# Side-chain replacements in a minibinder designed against RuvC

The target was the crossover junction endodeoxyribonuclease RuvC.

Target sequence: MRALGIDPGTATMGWGIVEFNNGHLRLIDVGALTTPAGMPHPERLLQLYNGLRAIIERLRPDTAAVEELFFGKNVNTALTVGQARGVALLALAQAGIPVHEYKPLAVKQAVAGYGGADKRQMQEMVRLTLGLATIPRPDDAADALAIAICHAYTAPTLQRFGLS

Starting binder sequence: MEEVYKELEKYFPKEDVEVFKKLIEKFKKFSGEEELKFKIEKNEVFILGPIELADEFNKEEAEEFRKRGYFVFAVLHDDKVVIAFEKLN

A model of the two together, with the target as the first chain:
Amino acid sequence: MRALGIDPGTATMGWGIVEFNNGHLRLIDVGALTTPAGMPHPERLLQLYNGLRAIIERLRPDTAAVEELFFGKNVNTALTVGQARGVALLALAQAGIPVHEYKPLAVKQAVAGYGGADKRQMQEMVRLTLGLATIPRPDDAADALAIAICHAYTAPTLQRFGLS
Amino acid sequence: MEEVYKELEKYFPKEDVEVFKKLIEKFKKFSGEEELKFKIEKNEVFILGPIELADEFNKEEAEEFRKRGYFVFAVLHDDKVVIAFEKLN
């Protein structure tokens, strides 16, 4: 199973793809799609869409995941994240790729094993889990990998107990 | 509970088994034995319990297993958690 995680944003959209086979988790690829702040907003969204579509066509994930949106964020930030997230959902739907949502706590539990991990600890656990020499950059890329890891672990682990 | 400990002894070194036993006794005391389910195989331990165990399993315990070469992760589902330990080759 090849799982794509997405950390959406207009300036930076993190993406990461992991593969989980028979208890083995490995990195396929990771990166960030960026857009210039001076670019008109509709063109920024188009650039994100085209970039994500190209990644999907090249790497062919079977399934994808995003975090659930939080209430209480700054209104402007929530809107721009929501717009980038909508672009990602469109690209995935067009490709016929199912999308799953995870609460931030579920991502932390899956990656760190406990709910109290801070951002640096999460990124270090991503590095260790995937056997990488360095933490992936930018932060959005590492965050997308954490979402992908959570997604890759969830279904096989629950199936051991007949859940889901 | 004796069957769980025998299964651990079958697949894991004695020092790791003692760390698992300590954790399992803590979880049993917290939630009750009947709330726990186990899947134990070569290199893998999975503990299913009430979601409140996610708060009882802490950083210090996770790091102790990691020092012994385990991947440690937890999966939340409804009112349950699965805490997983996988030893790397």
């Amino acid at each position: 199973m090849r799982a794509l995680g997405i950390d959406p944003g207009t300036a930076t959209m993190g993406w990461g793809i992991v593969e989980f086979n028979n208890g083995h988790l490995r990195l396929i690829d990771v990166g960030a799609l960026t857009t210039p702040a001076g670019m008109p907003h509709p063109e920024r969204l188009l650039q994100l869409y085209n970039g994500l579509r190209a990644i999907i066509e090249r790497l062919r994930p079977d399934t994808a995941a995003v975090e659930e949106l939080f209430f209480g964020k700054n209104v402007n930030t929530a809107l721009t994240v929501g717009q980038a997230r909508g672009v990602a959902l469109l690209a995935l739907a067009q490709a016929g790729i199912p999308v799953h949502e995870y609460k931030p706590l579920a991502v932390k539990q899956a990656v760190a094993g406990y709910g109290g991990a801070d951002k640096r600890q999460m990124q270090e656990m991503v590095r260790l889990t995937l056997g990488l020499a360095t933490i992936p950059r930018p932060d959005d890329a590492a965050d997308a990998l954490a979402i992908a890891i959570c997604h890759a672990y969830t279904a096989p682990t629950l199936q051991r107990f007949g859940l889901s | 509970m004796e069957e769980v400990y025998k299964e651990l002894e079958k697949y894991f070194p004695k020092e790791d088994v003692e760390v698992f036993k300590k954790l399992i006794e803590k979880f049993k005391k917290f939630s009750g034995e009947e709330e726990l389910k186990f899947k134990i195989e070569k290199n893998e331990v999975f503990i299913l319990g009430p979601i409140e165990l996610a708060d009882e399993f802490n950083k210090e315990e996770a790091e102790e297993f990691r020092k012994r070469g385990y991947f440690v992760f937890a999966v939340l589902h409804d009112d349950k958690v699965v805490i997983a330990f996988e030893k790397l080759n």

All structures and effects reported here come from computational prediction, and none was measured.

## The strands facing the target's helices

Trial 1 changed the starting binder's phenylalanine 38 to methionine and valine 75 to leucine, and predicted affinity fell sharply. In strand 3, Val75 had rested against the target's Tyr153, Thr154, Thr157 and Leu158. The longer leucine reached Ala110 but lost Thr154 and Leu158, suggesting a poorer fit. In strand 1, Met38 lost the phenylalanine's marginal contact with target Phe161. Either replacement could have been responsible, and the starting design remained the parent.

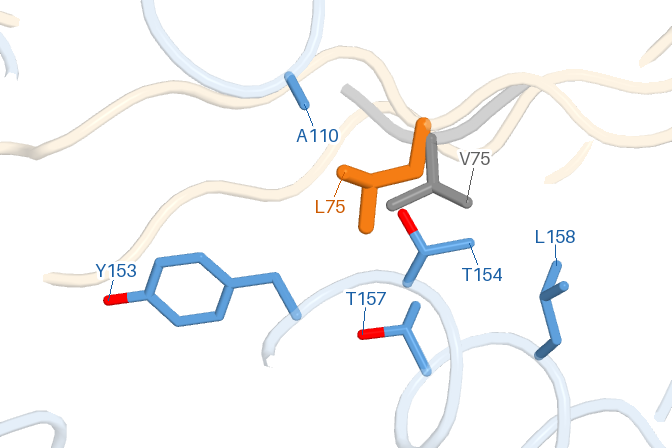
Valine 75 to leucine, with the old side chain in gray, the new one in orange, and target Ala110, Tyr153, Thr154, Thr157 and Leu158 in blue. These views use one predicted model apiece and draw its polar contacts as dashes; a bond that most other predictions lack is treated as absent in the text.

In trial 2, glutamate 86 to histidine was computed to be unfavorable. This strand 4 residue had only grazed target Gly23, whereas histidine lay against it and hydrogen-bonded to its backbone. The added contacts did not explain the decline, and glutamate was kept.

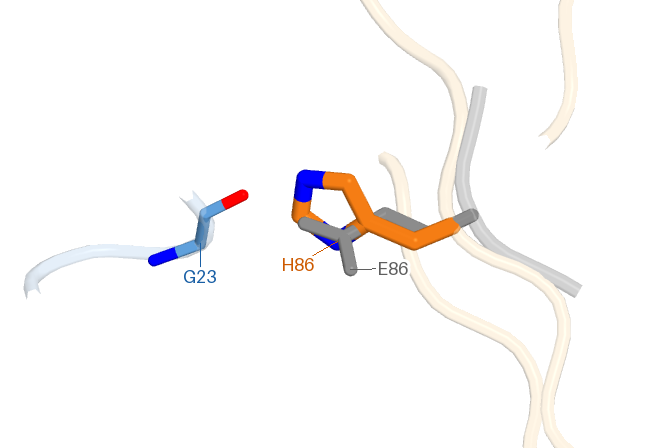
Glutamate 86 to histidine, beside target Gly23.

Trial 3 took phenylalanine 46 to tryptophan, which lowered predicted affinity. Both rings met the target's Thr157, Arg160 and Phe161 from strand 2, but neighboring contacts shifted: binder Lys37 lost Phe161 and binder Phe73 lost Thr157, while other contacts formed. The bulkier indole may have disturbed the surrounding packing. It was not retained.

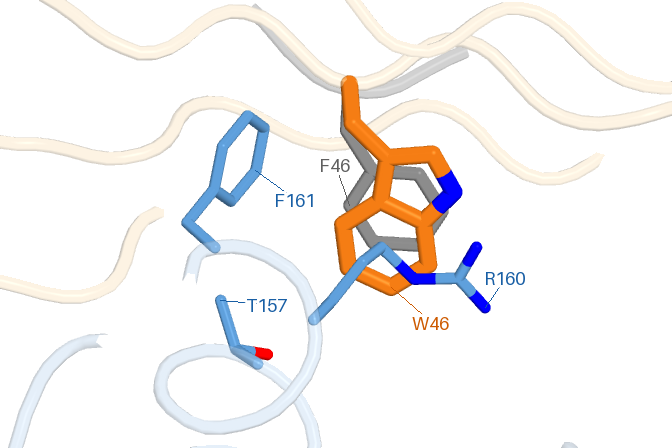
Phenylalanine 46 to tryptophan, with target Thr157, Arg160 and Phe161.

Leucine 76 to phenylalanine, in trial 4, was computed to be strongly unfavorable. From strand 3, leucine had contacted target Leu105, Ala106 and Gln109. The ring lost Leu105, and the backbone hydrogen bond between binder Ala74 and target Gln109 disappeared. A rigid aromatic group probably fitted poorly enough to displace the strand, and the parent was unchanged.

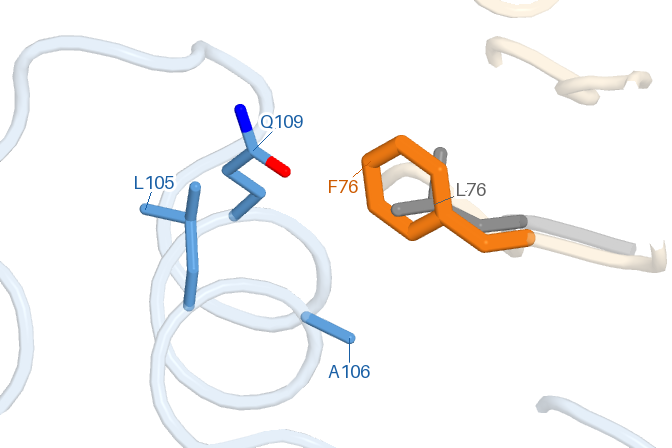
Leucine 76 to phenylalanine, with target Leu105, Ala106 and Gln109.

With alanine 74 to glycine in trial 5, predicted affinity rose. Glycine gave up alanine's packing against target Gln109 and Gly113 but preserved the backbone hydrogen bonds to Gln109 and Ala110. Where two backbones approach so closely, removing even a methyl group may ease crowding. This design became the parent, although binder Glu41 had lost its salt bridge to target Arg160.

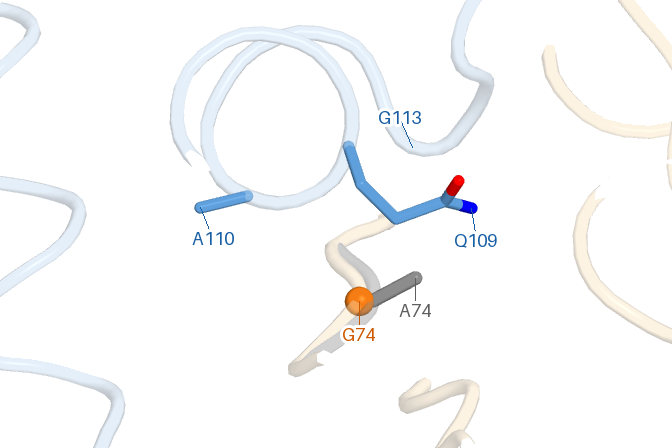
Alanine 74 to glycine, with target Gln109, Ala110 and Gly113.

## The margins of the interface

Trial 6 repeated glutamate 86 to histidine on the new parent, and the replacement was again computed to be unfavorable. This time histidine, like glutamate, scarcely reached target Gly23. The Glu41 salt bridge returned, but binder Leu48 and Ala62 lost target Leu163 and Tyr114, respectively. No local contact accounted for the effect, and Glu86 stayed.

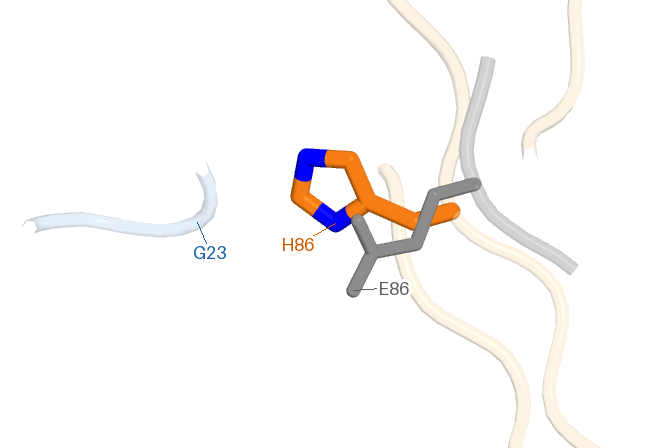
Glutamate 86 to histidine in the Gly74 design, near target Gly23.

In trial 7, phenylalanine 71 to leucine raised predicted affinity. The strand 3 ring had leaned on target Thr129, whereas leucine lightly brushed Leu128, Thr129 and Tyr153. Binder Glu41 also regained its salt bridge to target Arg160. A smaller hydrophobic group may have let the binder settle more easily, though the light contacts left this uncertain. Leu71 was carried forward.

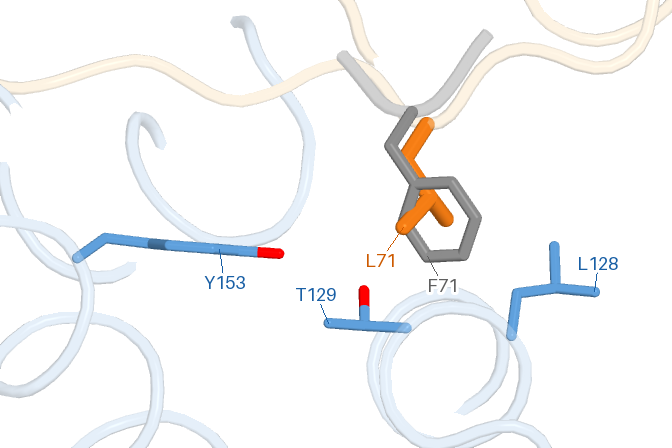
Phenylalanine 71 to leucine, with target Leu128, Thr129 and Tyr153.

Glycine 69 to asparagine, in trial 8, was computed to be about neutral. Neither residue at this loop position made a persistent contact with the target, consistent with the lack of effect. The parent kept glycine.

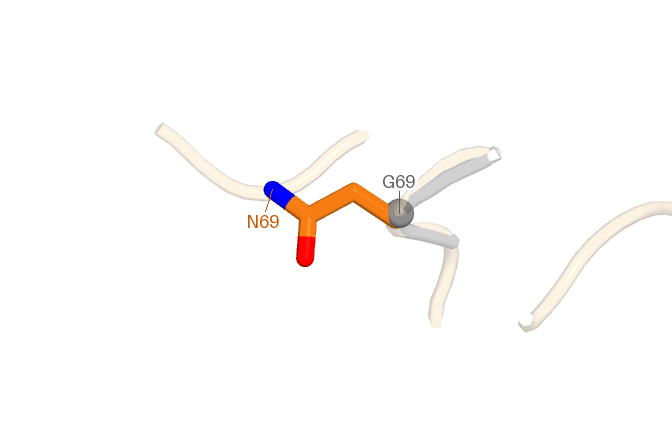
Glycine 69 to asparagine, with no target residue near enough to be drawn.

Trial 9 combined arginine 66 to leucine with aspartate 78 to lysine, and the pair was computed to be favorable. In helix 4, Arg66 had hydrogen-bonded to the backbone of target Ala112 and lain against Met125. Leucine kept only the Met125 contact, for which a nonpolar side chain is well suited. Loop residue 78, previously without a stable contact, now just reached target Ser164. Several strand 3 contacts were lost, including the hydrogen bond from Gly74 to target Ala110. The gain could not be assigned to either replacement, and both entered the parent.

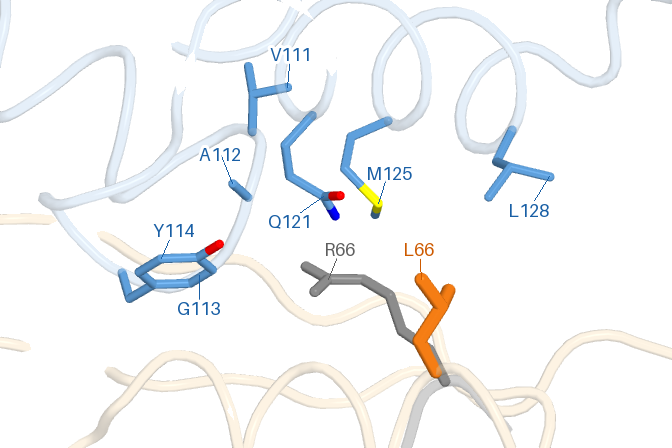
Arginine 66 to leucine, with target Val111, Ala112, Gly113, Tyr114, Gln121, Met125 and Leu128.

## The sheet and the surface around target Phe161

Predicted affinity was essentially unchanged by phenylalanine 46 to tyrosine in trial 10. Tyrosine preserved the packing on target Thr157, Arg160 and Phe161 and added a hydrogen bond to Arg160. The shared six-membered ring appeared to matter more than the hydroxyl, whose bond may only have replaced one to water. Phe46 was retained.

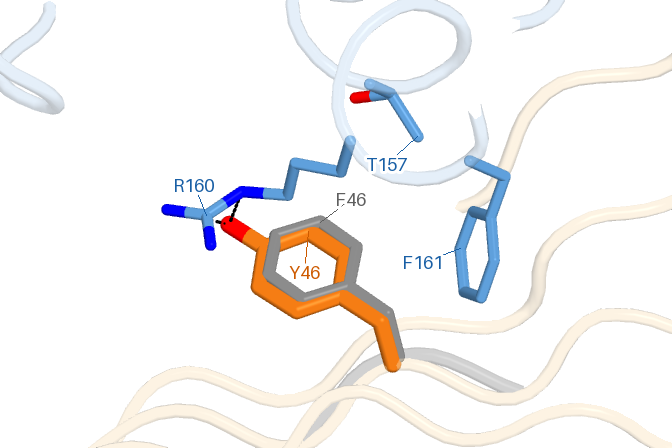
Phenylalanine 46 to tyrosine, with target Thr157, Arg160 and Phe161.

Trial 11 introduced isoleucine 47 to glutamate and glycine 74 to leucine, and predicted affinity fell steeply. The complex could no longer be modelled with confidence, so new contacts were not assignable. In the parent, Ile47 in strand 2 had grazed target Phe161, and Gly74 had hydrogen-bonded to the Gln109 backbone. Leucine may have obstructed that close approach, in keeping with trial 5, but a charge in place of Ile47 could also have destabilized the binder. Neither was kept.

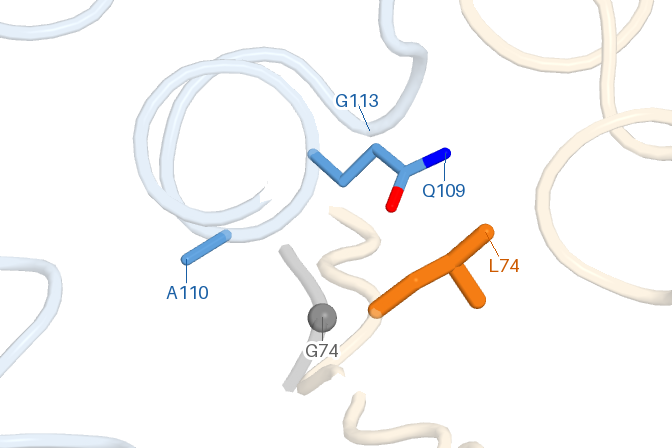
Glycine 74 to leucine, with target Gln109, Ala110 and Gly113.

In trial 12, leucine 48 to isoleucine was computed to be highly unfavorable. Leucine in strand 2 had touched both target Phe161 and Leu163, but isoleucine touched only Phe161. Binder Lys37 and Phe46 also lost contacts with Phe161 and Thr157, respectively, although strand 3 gained hydrogen bonds. Because the two residues are isomers, side-chain shape was the likely cause. Leu48 remained in the parent.

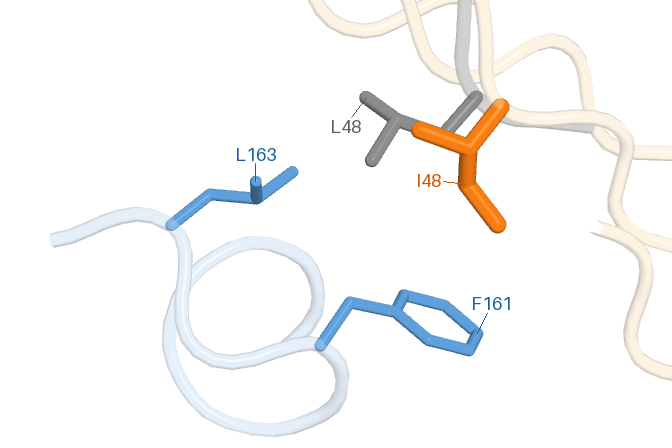
Leucine 48 to isoleucine, with target Phe161 and Leu163.

Trial 13 paired phenylalanine 46 to valine with valine 82 to tyrosine, producing a large fall in predicted affinity. No reliable binding arrangement emerged. Phe46 and the strand 4 residue Val82 had both packed against target Thr157 and Phe161, with Phe46 also meeting Arg160. Shrinking one could have left a gap, and enlarging the other could have caused a clash, but the effects were not separable. The pair was discarded.

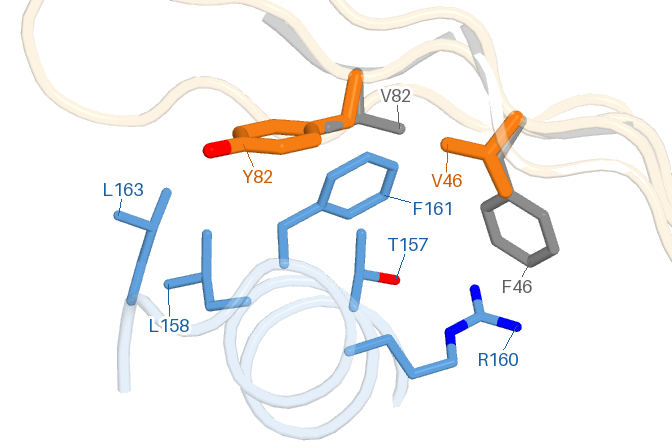
Valine 82 to tyrosine and phenylalanine 46 to valine, with target Thr157, Leu158, Arg160, Phe161 and Leu163.

Lysine 37 to methionine, in trial 14, left predicted affinity about level. Both side chains lay against target Phe161 from strand 1, suggesting that lysine contributed through its aliphatic portion rather than its charge. The parent was unchanged.

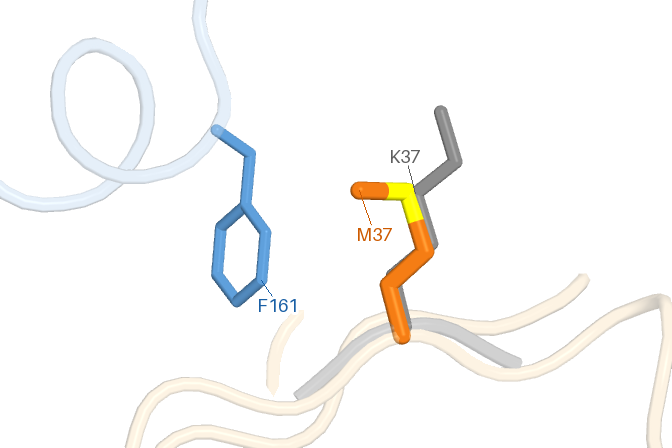
Lysine 37 to methionine, beside target Phe161.

## Helix 4 and strands 1 and 2

In trial 15, predicted affinity dropped markedly with lysine 59 to tyrosine. Lysine in helix 4 had rested on target Tyr114. Tyrosine kept that contact and added Gln121, and binder Gly74 regained its hydrogen bond to target Ala110. These additions did not explain the loss, although lysine's flexibility or charge may have mattered. Lys59 was kept.

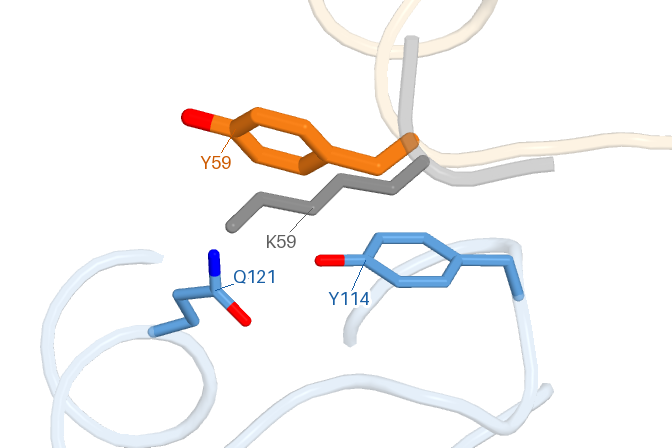
Lysine 59 to tyrosine, with target Tyr114 and Gln121.

Trial 16 changed lysine 37 to glycine and leucine 48 to tyrosine, a combination computed to be strongly unfavorable. Gly37 retained only a trace of the contact with target Phe161, while Tyr48, like leucine, met both Phe161 and Leu163. Lost packing at position 37, glycine's poor support for a strand, or a misfit of the larger ring could each have contributed. Neither replacement was adopted.

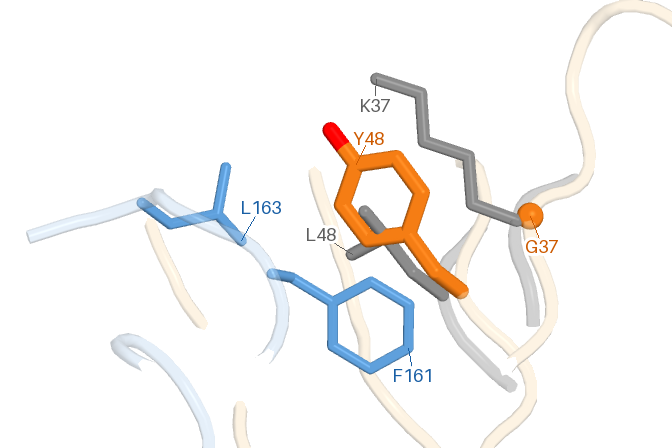
Leucine 48 to tyrosine and lysine 37 to glycine, with target Phe161 and Leu163.

## The assembled interface

The best design was that of trial 9, which carried alanine 74 to glycine, phenylalanine 71 to leucine, arginine 66 to leucine and aspartate 78 to lysine. Its predicted affinity was far above that of the starting binder, and its interface was modelled with confidence.

Final binder sequence: MEEVYKELEKYFPKEDVEVFKKLIEKFKKFSGEEELKFKIEKNEVFILGPIELADEFNKEEAEEFLKRGYLVFGVLHKDKVVIAFEKLN

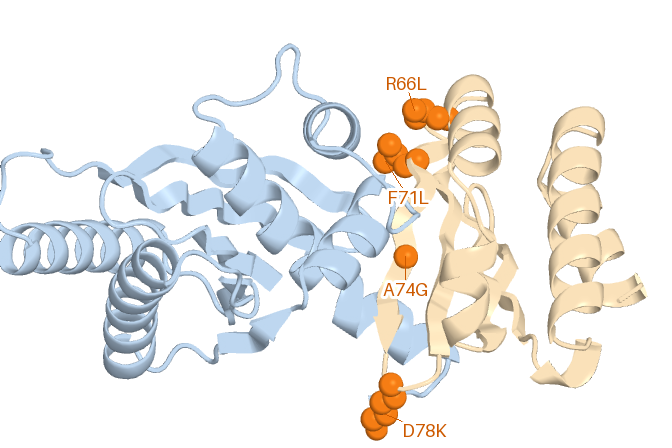
The whole final complex, with the target in pale blue, the binder in pale orange, and side chains that differ from the start as orange spheres.

The predictions favored a closely fitting strand 3 with modest side chains. Binder Gly74 and Val72 made backbone hydrogen bonds to target Gln109 and Gly113, respectively. Leu76 met target Leu105, Ala106 and Gln109, Val75 met Thr154, Thr157 and Leu158, and Leu71 met Leu128 and Thr129. Smaller residues were preferred at positions 71 and 74, and leucine over phenylalanine at 76.

Around target Phe161, the predictions favored precisely shaped nonpolar packing: phenylalanine or tyrosine at binder position 46, leucine at 48, and lysine or methionine at 37, alongside Val82. Binder Glu41 and Glu44 formed salt bridges with target Arg160, though neither was varied. In helix 4, lysine was preferred at 59 against target Tyr114, while Leu66 against Met125 was favorable in combination with Lys78.

The predictions argued against tryptophan at 46, isoleucine at 48, tyrosine at 59, phenylalanine at 76 and histidine at 86. Larger residues at 48, 74, 75 and 82 also fared badly, but only in paired replacements. Overall, the modelled affinity appeared to depend more on side-chain fit than on added bulk or extra hydrogen bonds.